A nanobody on a DUF2187 domain-containing protein: notes on one interface, residue by residue

The residue to notice first on this target is a glutamate. It stands in a strand, carries a negative charge, and has greasy neighbours on either side, so a binder that covers it must satisfy a charge and bury oil at the same time. The target is a DUF2187 domain-containing protein from Lactobacillaceae, and the binder is a nanobody. Everything here, structures and outcomes alike, was computed by a structure prediction model; nobody measured binding.

Target sequence: MAKTDEEQAAKYHVGDVLLAPAYGNLEKPFTGKVEKVYDNALLVEIIENDPADQPAVNEMNHRGVVRMADVEVIQEAPAEKE

Starting nanobody: QVQLVESGGGLVQAGGSLRLSCTASGRTDDISLIAWFRQAPGKERDRVSAITLSGGITWYHDSVKGRFTISRDNAKNTVYLQMNSLKPEDTAVYYCAAKEWNPDTRTLGYRYWGQGTQVTVSS

Predicted structure:
Amino acid sequence: MAKTDEEQAAKYHVGDVLLAPAYGNLEKPFTGKVEKVYDNALLVEIIENDPADQPAVNEMNHRGVVRMADVEVIQEAPAEKE
Amino acid sequence: QVQLVESGGGLVQAGGSLRLSCTASGRTDDISLIAWFRQAPGKERDRVSAITLSGGITWYHDSVKGRFTISRDNAKNTVYLQMNSLKPEDTAVYYCAAKEWNPDTRTLGYRYWGQGTQVTVSS
């Protein structure tokens, strides 16, 4: 299904937890928590990673930028609306 | 190459329970996540629940939260979906699928799917 950039960005929220593919010096997929939502990318805090990747994660200060097309939400942020 | 075999489907009355099993065999080293999908007649296939194999993080679609529980027995390479308080709208073919990390292409994808198991909930 084709989607516009605005529709893609609306699907993600700060605080969502997602599974992301390895990039850069990482060797394995990791779990990230969304800190910022861009047009087609997400800034995430790396909250879970393969132990072999720990030195690389530390050098990245536990942050990464991932493409929306490559990730899957595995835990949604708590609802804030009341 | 990975094979997924579902079991545990059947006919149950509303309010009843079923437990689905998904057993993986073959080269499972690069499987990052196992998910259950379901497809009702005339509808698209939807993700129902998922569990990461590292860290055990679980996800549930809003329509099943509080009623379904996903779990894994690592020793048996089996993922379970415990379905309680079943409703007629839960009627569907349920599929397990495995999301694989491909280190050569550096991509994740749902590459492996079971053949599906029918769940029918009667009133």
């Amino acid at each position: 299904m084709a989607k516009t950039d605005e529709e893609q960005a609306a699907k993600y929220h700060v605080g969502d937890v997602l599974l992301a593919p390895a990039y850069g010096n990482l060797e394995k997929p990791f779990t990230g928590k969304v800190e910022k939502v861009y047009d087609n990318a997400l800034l995430v805090e790396i909250i879970e990673n393969d132990p072999a990747d720990q030195p690389a994660v530390n050098e990245m200060n536990h942050r990464g930028v991932v493409r929306m097309a490559d990730v899957e939400v595995i835990q949604e942020a708590p609802a804030e609306k009341e | 190459q990975v094979q997924l075999v579902e079991s545990g489907g059947g006919l149950v009355q509303a309010g009843g329970s079923l437990r689905l099993s998904c057993t993986a065999s073959g080269r499972t080293d690069d499987i990052s996540l196992i998910a259950w999908f379901r497809q009702a007649p005339g509808k698209e296939r939807d993700r129902v629940s998922a569990i990461t194999l590292s860290g055990g993080i679980t996800w549930y679609h809003d329509s099943v939260k509080g009623r379904f529980t996903i779990s894994r027995d690592n020793a048996k390479n089996t993922v379970y979906l415990q379905m309680n308080s079943l409703k007629p709208e839960d009627t569907a073919v349920y599929y397990c699928a495995a999301k694989e990390w491909n280190p050569d292409t550096r991509t994740l994808g749902y590459r492996y799917w079971g053949q599906g198991t029918q769940v029918t909930v009667s009133s």

The glutamate is E72 of the target. In the starting model, three binder residues met it: R47 from the framework and K99 from CDR3, both with salt bridges, and Y110 from CDR3 with a hydrogen bond. On one side lay the target's I74, covered by T52, I57 and W59 of CDR2. On the other lay L19, A20, P21 and P29, covered mostly by L108 and W101 of CDR3, with L33 of CDR1 also on L19. R106 of CDR3 reached the loop at A22 to L26, where its side chain hydrogen-bonded to the backbone of G24 and L26. Each step below was compared with the best design so far.

The first step was W59L, in CDR2. When W59L was introduced into the starting design, binding to the target was predicted to be far weaker. W59 had lain against the target's I74, whereas L59 could not be placed with confidence, so its contacts explain little. A plausible reason is that leucine offers less surface than tryptophan and no aromatic ring. W59 stayed.

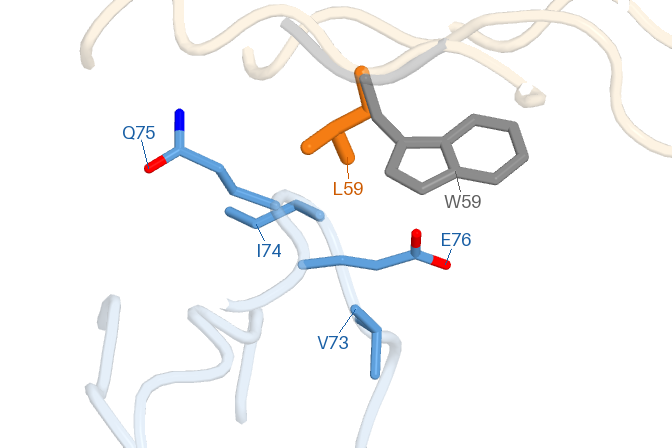
Close-up of W59L, laid onto the earlier design's pose, with the old side chain in gray, the new one in orange and the target's V73, I74, Q75 and E76 in blue. Here and below, any dashes link polar atoms that lie close in one sampled model; only those that persist from model to model count as bonds in the text.

The second step joined two substitutions, G55L + R106K, in CDR2 and CDR3. With both introduced, the complex with the target was predicted to be weaker. L55 gained contact with the target's E48, an oily side chain beside a charged one, while K106 lost the hydrogen bonds R106 had made to the backbone of G24 and L26. Either change could have contributed, and the pair does not separate them. Both were dropped.

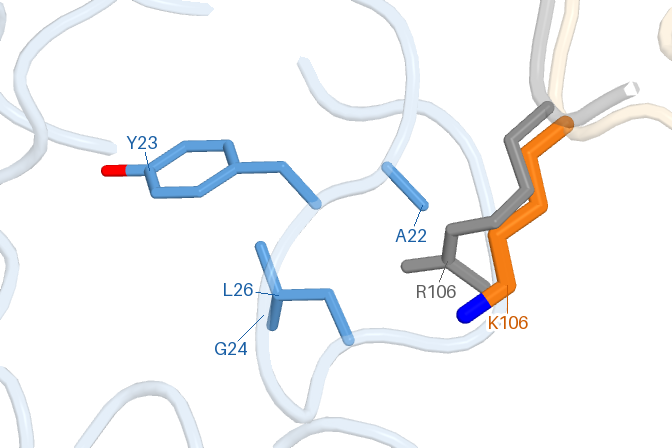
Close-up of R106K beside the target's A22, Y23, G24 and L26.

The third step was D30G, in CDR1. The affinity conferred by D30G was predicted to trail that of the best design so far. D30 had only a light contact with the target's K28, and G30 had no lasting one. Glycine has no charge to set against the lysine, which probably accounts for the loss. D30 was kept.

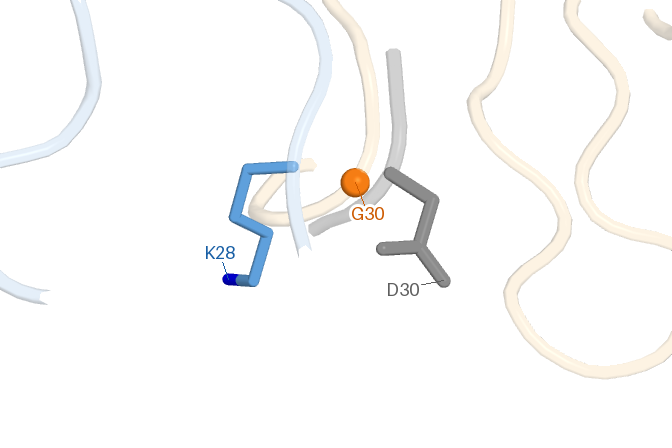
Close-up of D30G beside the target's K28.

The fourth step was G55A + L108V, in CDR2 and CDR3. Binder with G55A + L108V: a much weaker predicted hit than the best design so far. L108 had covered the target's L19, A20, P21 and P29. Neither new residue could be placed reliably, so the contacts do not explain the result, and the two changes cannot be told apart. The design stayed as it was.

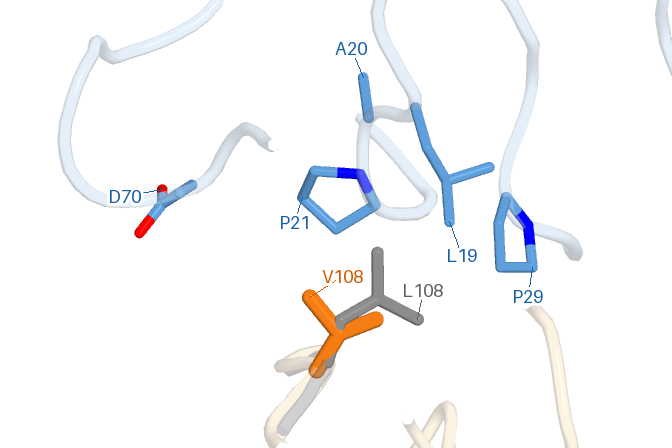
Close-up of L108V beside the target's L19, A20, P21, P29 and D70.

The fifth step was S54Y, in CDR2. When S54Y was introduced into the best design so far, binding to the target was predicted to weaken. Serine and tyrosine alike made only a slight contact with the target's E48, so the listed contacts give no reason for the drop. S54 was retained.

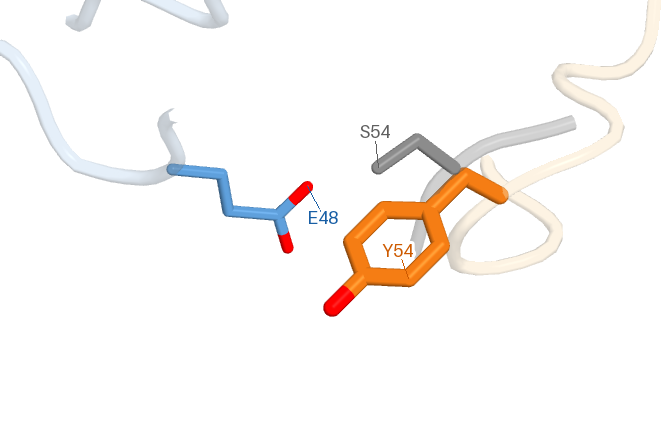
Close-up of S54Y beside the target's E48.

The sixth step was S32Y, in CDR1. With S32Y introduced, the complex with the target was predicted to be tighter. S32 had only grazed the target's L19 and P29, whereas Y32 lay firmly against both. The likely reason is that an aromatic ring covers far more of a leucine and a proline than a small polar serine can. Y32 was carried forward into the best design so far.

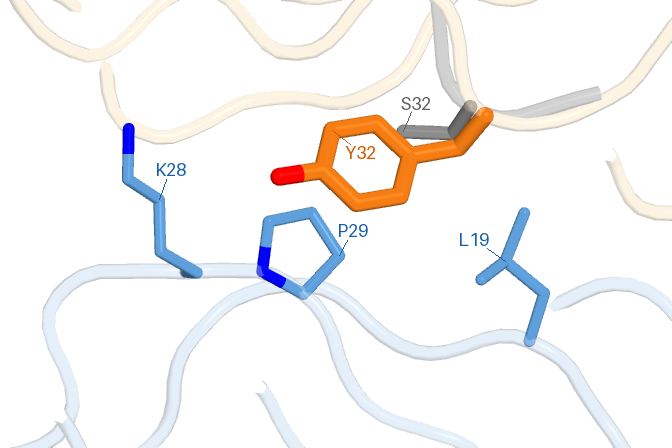
Close-up of S32Y beside the target's L19, K28 and P29.

The seventh step was Y32V + Y110F, in CDR1 and CDR3. The affinity conferred by Y32V + Y110F was predicted to trail that of the best design so far by a wide margin. V32 kept only slight contact with L19 and P29, and F110 lost the hydrogen bond to the target's E72. Elsewhere, R47 lost its hydrogen bond to the backbone of V73 and T52 its contact with I74. Both changes removed something useful, but this step cannot apportion the damage. Y32 and Y110 remained.

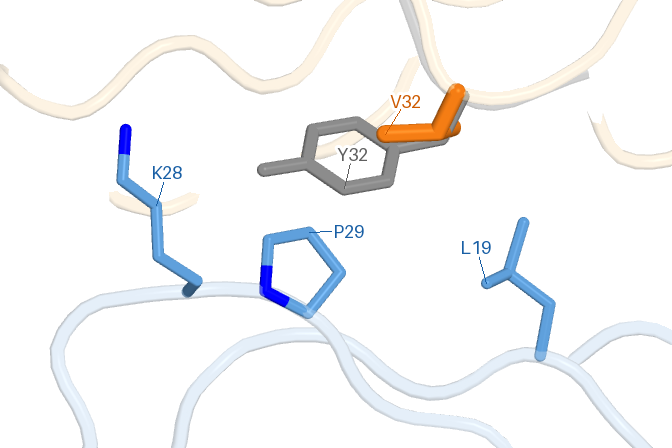
Close-up of Y32V beside the target's L19, K28 and P29.

The eighth step was S54P, in CDR2. Binder with S54P: a weaker predicted hit than the best design so far. In the current model S54 hydrogen-bonded to the target's E48, and P54 kept only a slight contact there. Proline's side chain has no polar group to offer a glutamate, which probably contributed. S54 was kept.

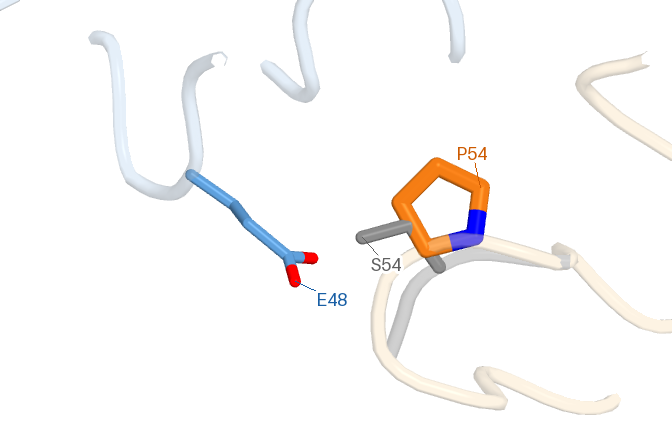
Close-up of S54P beside the target's E48.

The ninth step was L33I, in CDR1. When L33I was introduced into the best design so far, binding to the target was predicted to improve. L33 had touched the target's L19, E72 and I74 only lightly, while I33 settled against L19. Nearby, D30 gained a salt bridge with K28. Leucine and isoleucine are equally oily and differ only in shape, so fit is the likeliest reason. I33 was carried forward.

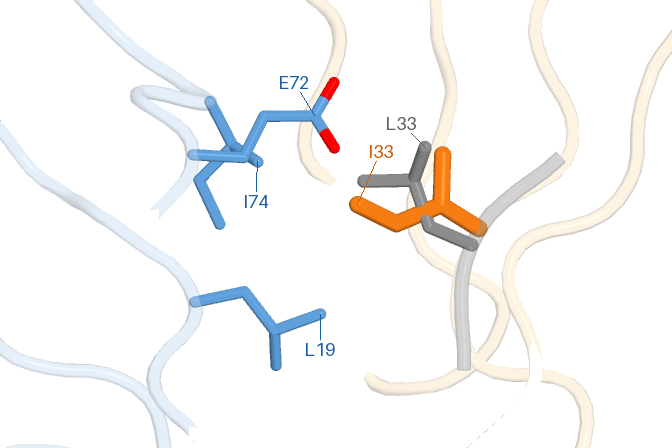
Close-up of L33I beside the target's L19, E72 and I74.

The tenth step was R106G, in CDR3. With R106G introduced, the complex with the target was predicted to be weaker. The R106 side chain had hydrogen-bonded to the backbone of the target's A22, G24 and L26, and G106 kept only a faint contact with P21. Glycine has no side chain with which to replace those bonds, a likely cause. R106 stayed.

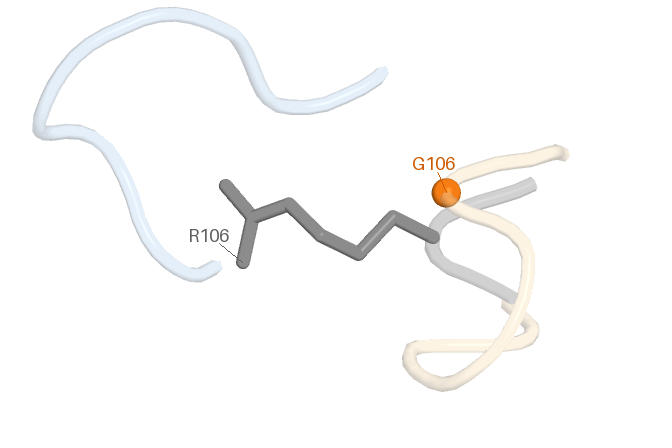
Close-up of R106G, with the old binder laid onto the new pose; no target residue is close enough to be drawn.

The eleventh step was Y32V + I33L, both in CDR1. The affinity conferred by Y32V + I33L was predicted to fall far short of that of the best design so far. V32 still met the target's L19 but lost P29, while L33 kept its contact with L19. The D30 salt bridge with K28 disappeared, as did the hydrogen bond from W101 to the backbone of E27. Valine's smaller, ringless side chain may have mattered, though the pair does not isolate it. Neither change was kept.

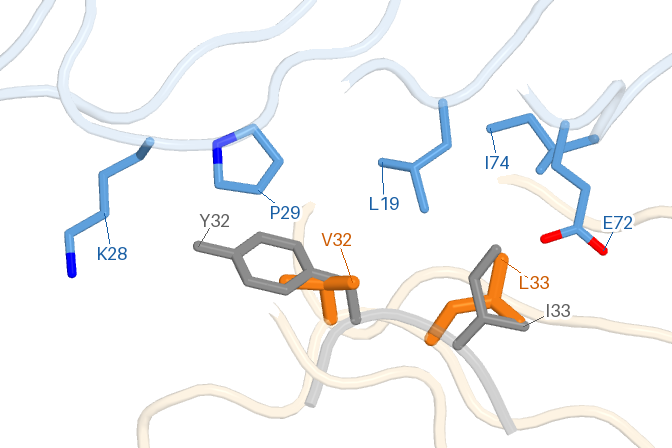
Close-up of Y32V + I33L beside the target's L19, K28, P29, E72 and I74.

The twelfth step was L108I, in CDR3. Binder with L108I: a weaker predicted hit than the best design so far. L108 had touched the target's L19, A20, P21 and P29, and I108 held only L19 and P29. The oily character was unchanged, so the different shape of the side chain is the probable reason. L108 was kept.

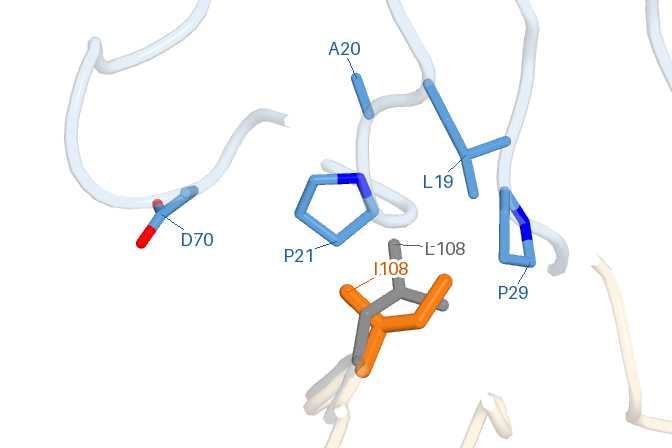
Close-up of L108I beside the target's L19, A20, P21, P29 and D70.

The thirteenth step was Y32V + W101Y, in CDR1 and CDR3. When Y32V + W101Y was introduced into the best design so far, binding to the target was predicted to be far weaker. V32 lost P29; Y101 lost A22 and the hydrogen bond to the backbone of E27. The D30 salt bridge with K28 and the S54 hydrogen bond to E48 also went, although K99 gained contact with E72. The smaller side chains probably covered less, but the shares of the two changes are unknown. Y32 and W101 stayed.

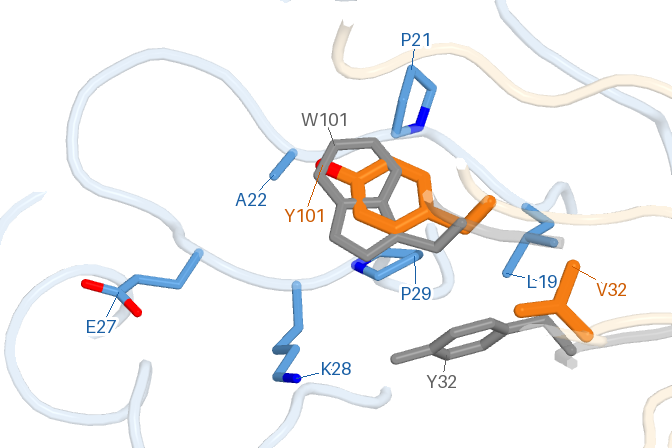
Close-up of Y32V + W101Y beside the target's L19, P21, A22, E27, K28 and P29.

The fourteenth step was Y110F, in CDR3. With Y110F introduced alone, the complex with the target was predicted to be much weaker. Y110 had both lain against the target's E72 and hydrogen-bonded to it; F110 made only a slight contact. The two side chains differ by a single hydroxyl, so losing its hydrogen bond to a charged residue is the natural explanation. K65 also lost its salt bridge with E76. Y110 was kept.

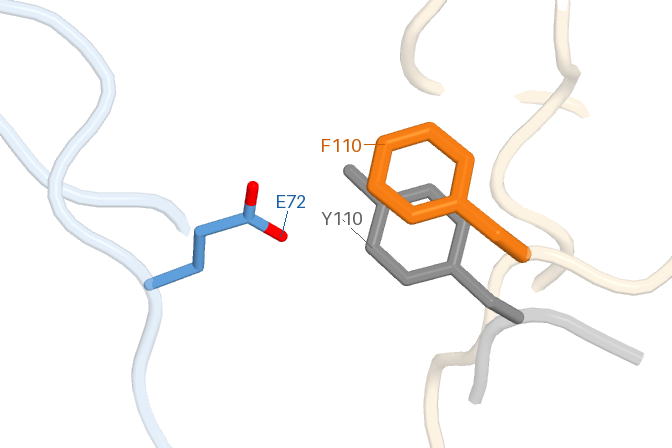
Close-up of Y110F beside the target's E72.

The fifteenth step was Y32V, now alone in CDR1. The affinity conferred by Y32V was predicted to trail that of the best design so far by a wide margin. V32 still rested on the target's L19 but no longer on P29. Valine is oily but small and has no ring, which plausibly left the proline uncovered. Y32 stayed.

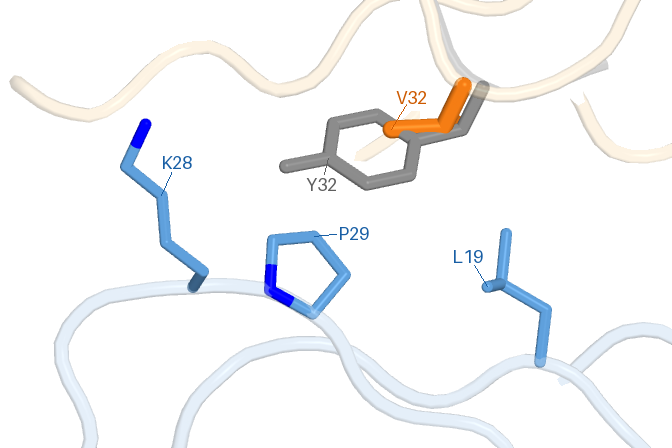
Close-up of Y32V beside the target's L19, K28 and P29.

The sixteenth step was Y32M + R106S, in CDR1 and CDR3. Binder with Y32M + R106S: a much weaker predicted hit than the best design so far. Neither new side chain had a reliable position, so the contacts cannot say why, nor which change mattered more. Y32 and R106 were retained.

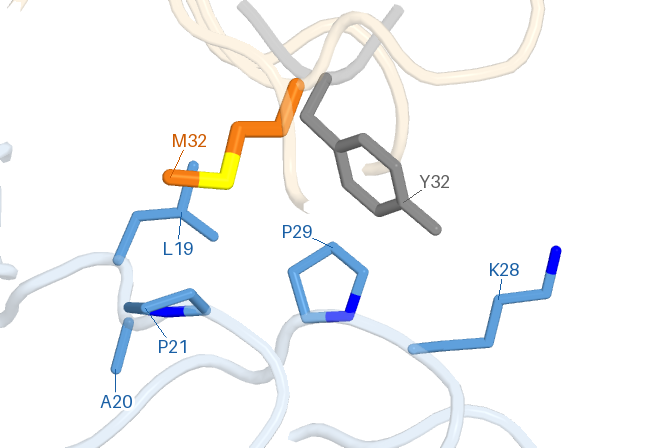
Close-up of Y32M beside the target's L19, A20, P21, K28 and P29.

The seventeenth step was I57F + R106K, in CDR2 and CDR3. When I57F + R106K was introduced into the best design so far, binding to the target was predicted to improve. I57 had met the target's I74 and Q75; F57 met those and also V17, T31 and I47. K106 lost the hydrogen bonds of R106 to the loop backbone. The larger aromatic ring at 57 is the likelier source of the gain, but the pair does not prove it. Both changes were carried forward.

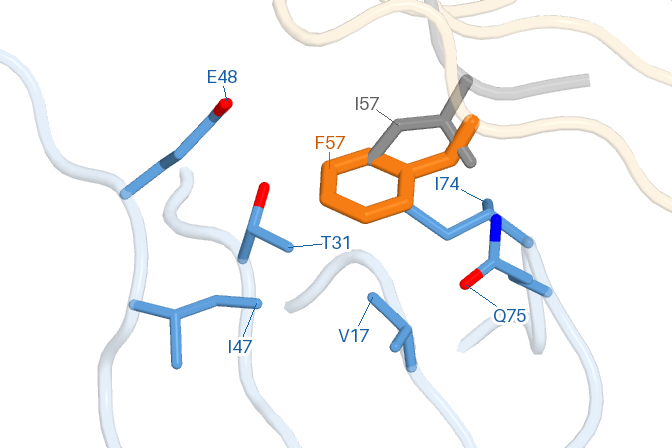
Close-up of I57F beside the target's V17, T31, I47, E48, I74 and Q75.

That was the last step, and its product is the overall best design. It carries S32Y, L33I, I57F and R106K, and it was predicted to bind far better than the starting nanobody.

Final nanobody: QVQLVESGGGLVQAGGSLRLSCTASGRTDDIYIIAWFRQAPGKERDRVSAITLSGGFTWYHDSVKGRFTISRDNAKNTVYLQMNSLKPEDTAVYYCAAKEWNPDTKTLGYRYWGQGTQVTVSS

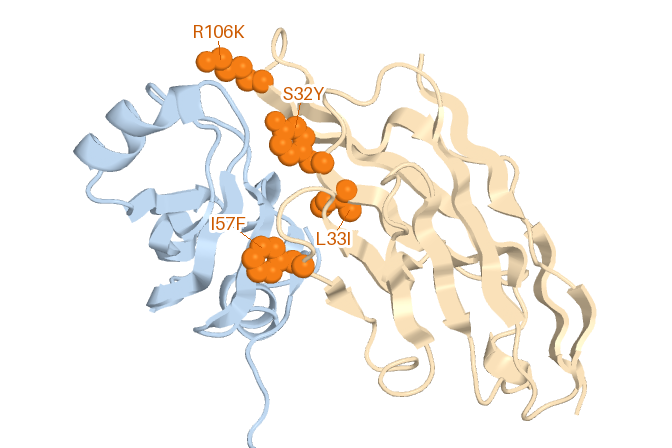
The whole final complex, with the target in pale blue, the binder in pale orange and the side chains that differ from the start as orange spheres.

What, then, does this target want from a binder? The predictions favor answering E72 with charge and a hydroxyl together: R47 and K99 supply positive charge, and Y110 should stay a tyrosine, since phenylalanine alone was costly. Over L19 and P29 they favor a broad aromatic side chain at 32; valine there was a large loss by itself. Position 33 suits isoleucine, and 108 suits leucine, whose close relative isoleucine did worse. W101 appears useful across P21, A22 and P29, though it was only tested alongside another change.

Around I74, the predictions favor large aromatic side chains: tryptophan at 59, and probably phenylalanine at 57, with the doubt that it arrived together with R106K. At the edges, D30 suits K28, and S54 suits E48 better than tyrosine or proline did. Position 106 is less settled: glycine was worse, while lysine appeared in one weaker pair and one stronger pair. Changes at G55 were never tested alone, so they support no firm rule. One untested weakness remains, the binder's D62, whose negative charge sits close to the target's E76. In general, avoid trimming the side chains that cover the oily patches, and avoid removing the polar groups that meet the target's charges.